# Varying a minibinder against a DUF1993 protein

The target is a DUF1993 domain-containing protein, possibly just one domain of it. Its site spans helices, loops and a short stretch of strand, mixing hydrophobic and charged side chains.

Target sequence: MTLSMYQASVPVFARTLGNLAKIMEKAEAYAAARKIHPSVLITDRLAPDMLPFSSQVQLAADTCVRGAARLAGVDFPSNPDVETTFGELQERLAKSAAFLKSLSEAQIDGGEERIVTLKLRDGEMTFTGQDFLLNFALPNFFFHVTAAYLILRHNGVDLGKMDYLGLR

The starting design, a 75-residue minibinder: GEELEKVLKGLAKYLSGDYIDEDEVDTKLETIEYFVKENPNVTFEEFKNMARLMGVTNATDEQILEYYKKVMKLL

All structures and binding effects here are computed, so experiments might show something different.

## 1. A12S

Does A12S loosen the binder's hold on the target?

Prediction: No, the hold is about the same.

Ala12, in the binder's first helix, hydrogen bonds to target Arg121 through its backbone. Serine keeps that bond, and its hydroxyl adds no contact. The starting design remains the best so far.

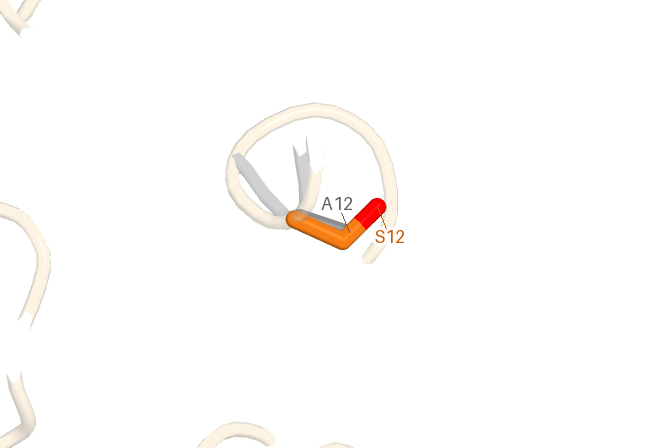
A12S, with the old side chain gray and the new one orange; target residues, blue in other close-ups, are too distant to appear. Throughout, dashed lines are the polar contacts of just the one model drawn; the description keeps to bonds found in a majority of the models.

## 2. A12Y

What does A12Y do to binding?

Prediction: Binding is essentially unchanged.

Tyrosine keeps the backbone bond and also rests against target Arg121. Aromatic rings often pair well with arginine, but this contact brings no clear gain, so alanine stays.

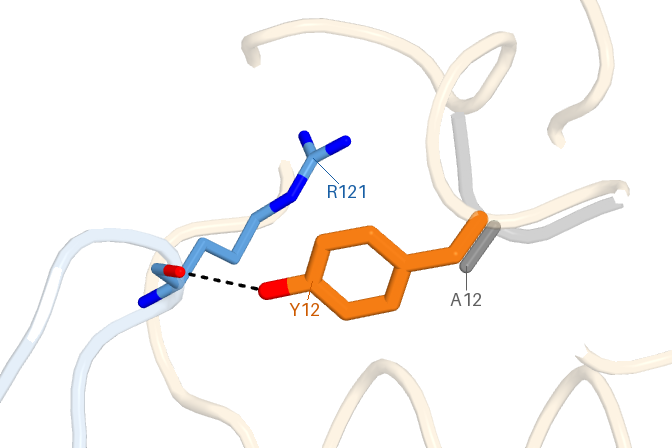
A12Y beside target Arg121.

## 3. S16F

Is the S16F variant the better binder?

Prediction: No, it is comparable.

Binder Ser16, in the loop after the first helix, touches target Leu51 and makes a backbone hydrogen bond to target Arg121. Phenylalanine trades both for contact with target Asp49. Elsewhere, binder Tyr19 and Leu53 lose contacts, while binder Asp23 meets target Phe76. The contacts do not explain why these losses cost so little. Serine stays.

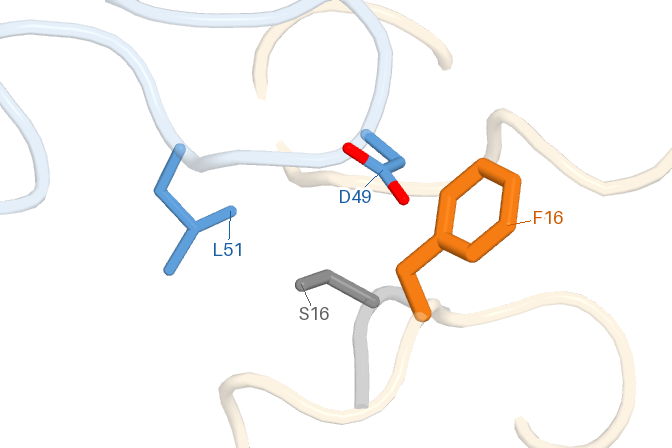
S16F with target Asp49 and Leu51.

## 4. L53I

Does L53I weaken the binder's grip?

Prediction: No, the grip is much the same.

Leu53, in the binder's third helix, lies against target Thr43 and Pro52. Isoleucine, which branches closer to the backbone, loses both contacts but keeps the backbone hydrogen bond to target Ser55. That packing seems to contribute little. Leucine is retained.

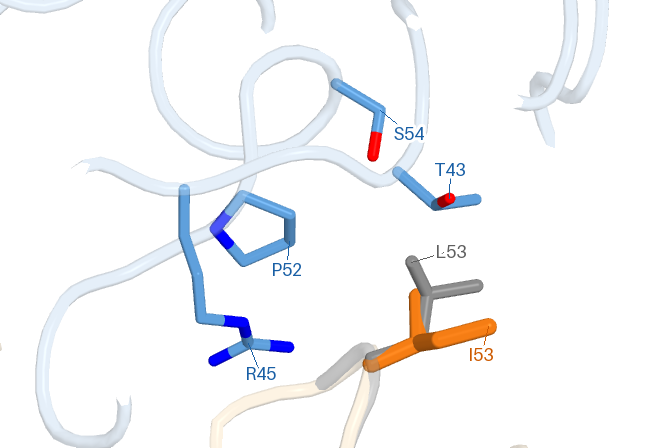
L53I with target Thr43, Arg45, Pro52 and Ser54.

## 5. I20D

What consequence does I20D have for binding?

Prediction: Binding becomes weaker.

In the binder's loop, Ile20 pairs backbone to backbone with target Arg121 and leans on target Phe136. Aspartate preserves the hydrogen bond but loses the ring contact, and binder Ser16, Asp18 and Tyr19 each lose a hydrophobic contact too. A short, charged side chain probably suits Phe136 poorly and unsettles the loop. Isoleucine stays.

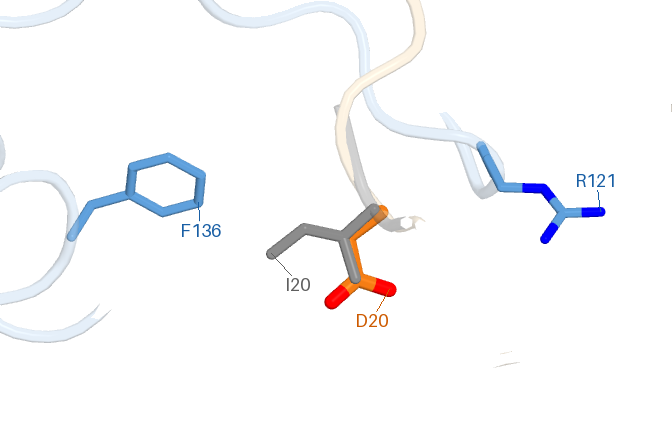
I20D with target Arg121 and Phe136.

## 6. D18E

Does the D18E variant bind better?

Prediction: Yes, it binds better.

Asp18, in the same binder loop, touches target Leu51 and Phe143. Glutamate keeps both, adds target Met50 and hydrogen bonds to target Gln56, although binder Leu53 loses its bond to target Ser55. With the charge unchanged, the reach of one extra carbon is the likely benefit. This variant becomes the best design so far.

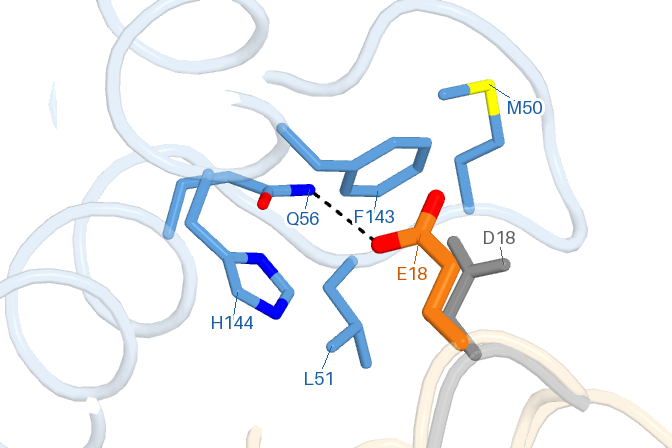
D18E among target Met50, Leu51, Gln56 and Phe143.

## 7. G17Q + D21L + D23E

Does G17Q + D21L + D23E reduce the hold on the target?

Prediction: No, the hold becomes firmer.

Beforehand, binder Asp21 in the loop and Asp23 in the second helix both form salt bridges with target Arg70. Leu21 gives up its bridge to nestle against target Leu118 and Phe136. The longer Glu23 bridges to both Arg66 and Arg70 of the target. Binder loop position 17 only grazes target Arg121, as either glycine or glutamine.

The binder thus gains hydrophobic contact while still pairing with the arginines, a plausible explanation, though no single replacement can take the credit. All three are carried forward.

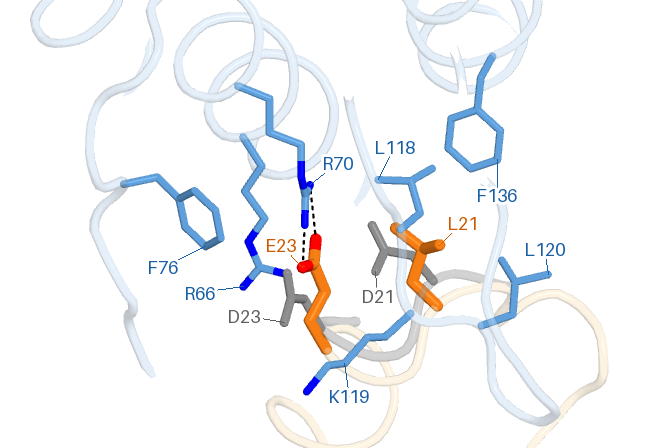
D21L + D23E with target residues including Arg66, Arg70, Leu118 and Phe136.

## 8. E18K + L21M + E24R

How does E18K + L21M + E24R affect binding?

Prediction: Binding becomes far weaker.

In the best design so far, Glu18 hydrogen bonds to target Gln56 and the backbone of target Leu51, Leu21 meets target Leu118 and Phe136, and Glu24 in the second helix touches target Leu59. The variant cannot be placed reliably on the target, so its contacts are unknown. Turning two acids positive at a site with several arginines may cause repulsion, but the three effects cannot be separated. None is kept.

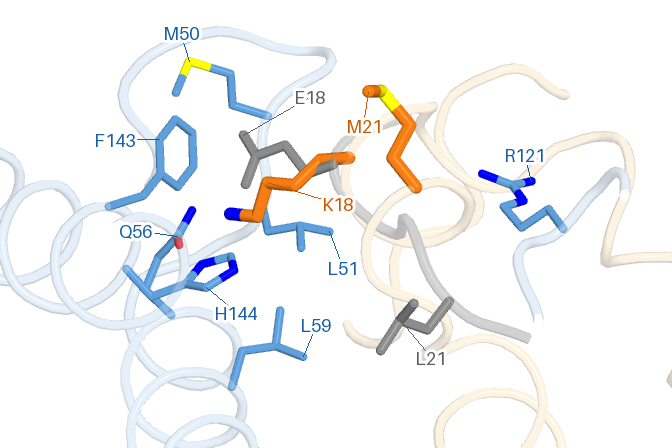
E18K + L21M, laid onto the earlier design's pose, with target residues including Leu51, Gln56 and Arg121.

## 9. I20V

Is the I20V variant a better binder?

Prediction: No, the two are comparable.

Valine is one carbon smaller, yet keeps the backbone bond to target Arg121 and the contact with target Phe136. Alongside the aspartate result, this suggests that hydrophobic character matters more here than exact size. Isoleucine remains.

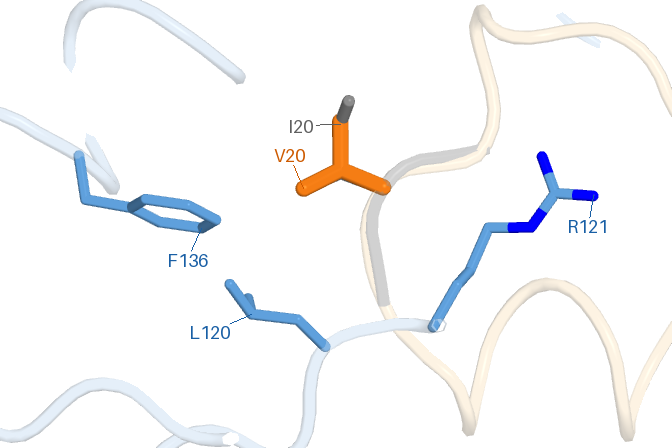
I20V with target Leu120, Arg121 and Phe136.

## 10. K28A

Does K28A loosen the binder's grip?

Prediction: No, the grip tightens.

Lys28, in the binder's second helix, hydrogen bonds to target Ser55 and Gln58 and forms a salt bridge with target Asp81. Alanine makes no lasting contact, so the contacts do not explain the gain. Perhaps immobilizing lysine and stripping away its water costs more than its bonds repay, or alanine steadies the helix. K28A joins the best design so far.

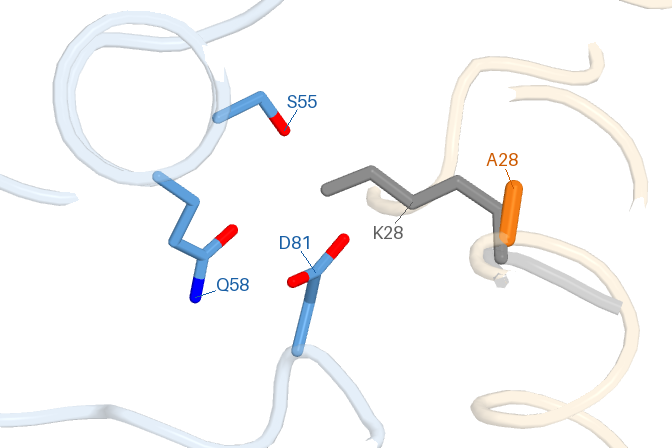
K28A with target Ser55, Gln58 and Asp81.

## 11. K13P

What effect does K13P have on binding?

Prediction: Practically none.

Neither lysine nor proline at this position in the binder's first helix keeps in touch with the target. Proline often disrupts helices, but may be tolerated this close to the helix's end. Lysine stays.

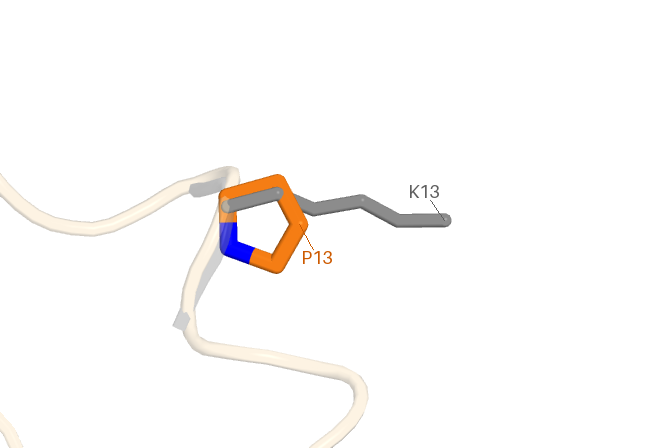
K13P, with no target residue near enough to draw.

## 12. E23I + E24I + T31Y

Is the E23I + E24I + T31Y variant the better binder?

Prediction: No, it is far worse.

All three replacements lie in the binder's second helix. Ile23 touches target Phe76 but forfeits the salt bridges to target Arg66 and Arg70. Ile24 still meets target Leu59. Tyr31 exchanges threonine's hydrogen bond to the backbone of target Asp81 for contact with target Val82, which binder Tyr34 no longer touches. Losing the charge pairing is a plausible cause, though no replacement is tested alone. The variant is set aside.

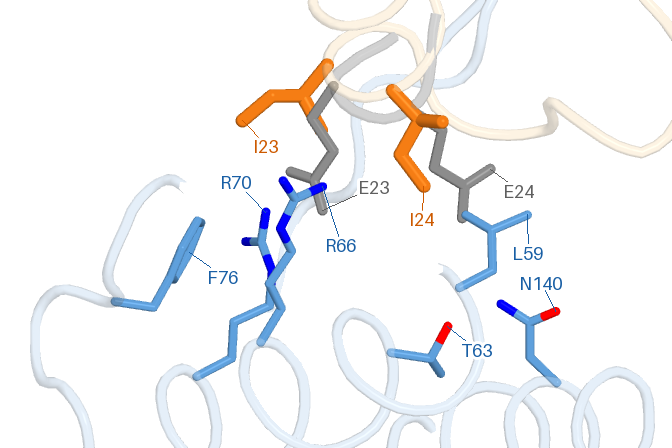
E23I + E24I with target residues including Leu59, Arg66, Arg70 and Phe76.

## 13. V25E

Does V25E weaken the hold on the target?

Prediction: No, the hold is about the same.

Val25, in the binder's second helix, rests against target Arg121. Glutamate keeps that contact and adds a salt bridge, whose benefit may be offset by the cost of shedding water. Valine is retained.

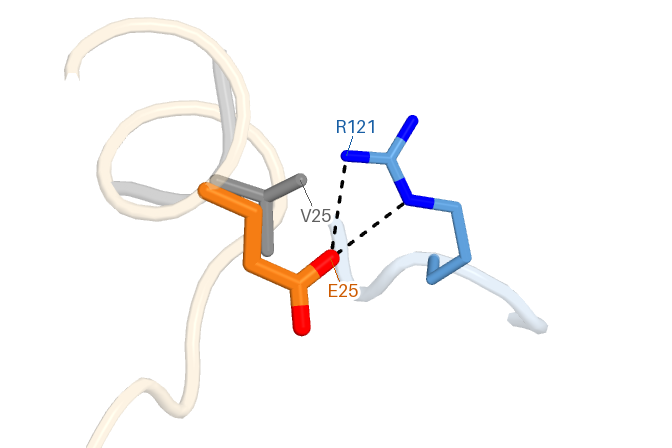
V25E beside target Arg121.

## 14. L53M

What does L53M mean for binding?

Prediction: Binding is essentially unchanged.

Flexible, hydrophobic methionine touches target Thr43 and Pro52 just as leucine does. Together with L53I, this suggests a position tolerant of different hydrophobic shapes. Leucine stays.

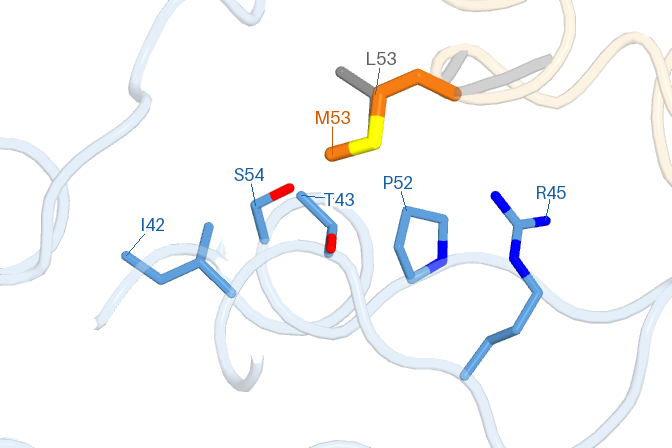
L53M with target residues including Thr43 and Pro52.

## 15. A12K

Does the A12K variant bind better?

Prediction: No, it is comparable.

Lysine keeps the backbone bond to target Arg121 and adds a hydrogen bond to that residue's backbone. Alanine, serine, tyrosine and lysine all fare alike, probably because their shared contact needs no particular side chain. Alanine remains.

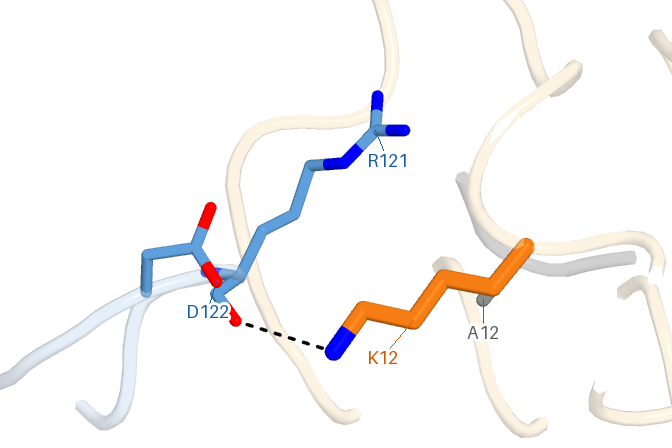
A12K with target Arg121 and Asp122.

## 16. V25Q

Does V25Q reduce the binder's hold?

Prediction: No, the hold is largely unaffected.

Glutamine only brushes target Arg121, where valine sits against it, and binder Ser16, Tyr19 and Ile20 lose their backbone bonds to that arginine. The contacts do not explain why no penalty follows. Valine stays.

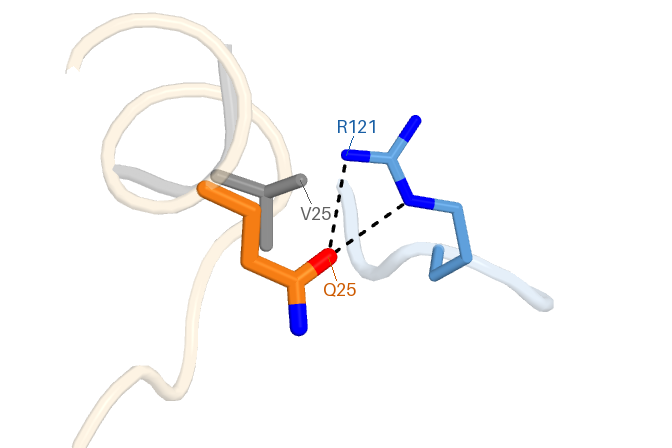
V25Q beside target Arg121.

## What this target wants

The best design overall carries G17Q + D18E + D21L + D23E + K28A. It is predicted to bind far better than the start, with a confidently modelled interface.

Final sequence: GEELEKVLKGLAKYLSQEYILEEEVDTALETIEYFVKENPNVTFEEFKNMARLMGVTNATDEQILEYYKKVMKLL

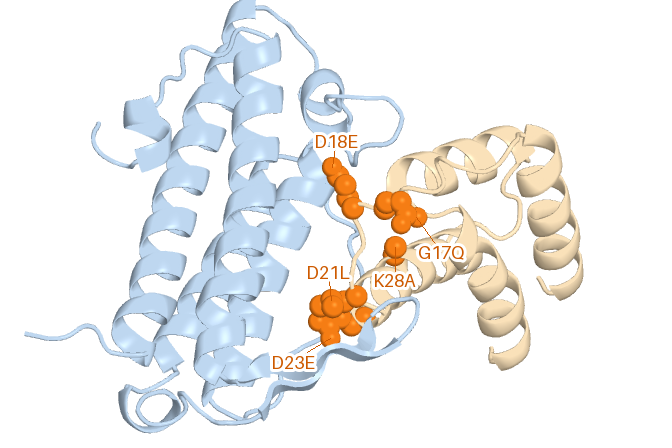
The final complex, with the target pale blue, the binder pale orange and side chains that differ from the start as orange spheres.

The interface centres on the binder's first loop and second helix, where Ile20 and Glu22 pair backbone to backbone with target Arg121 and Lys119. The predictions favor glutamate at binder position 18, reaching target Gln56, and isoleucine or valine at 20, against target Phe136. They also favor a hydrophobic leucine at 21 with a glutamate at 23 that bridges target Arg66 and Arg70, a pairing introduced together with binder Gln17. At binder position 28, small alanine is preferred to lysine, despite making fewer contacts.

Binder positions 12, 13, 16, 25 and 53 accept the replacements tried without clear predicted gain. The predictions argue against aspartate at 20, and against the combinations that turn the acids at 18 and 24 positive or make those at 23 and 24 hydrophobic.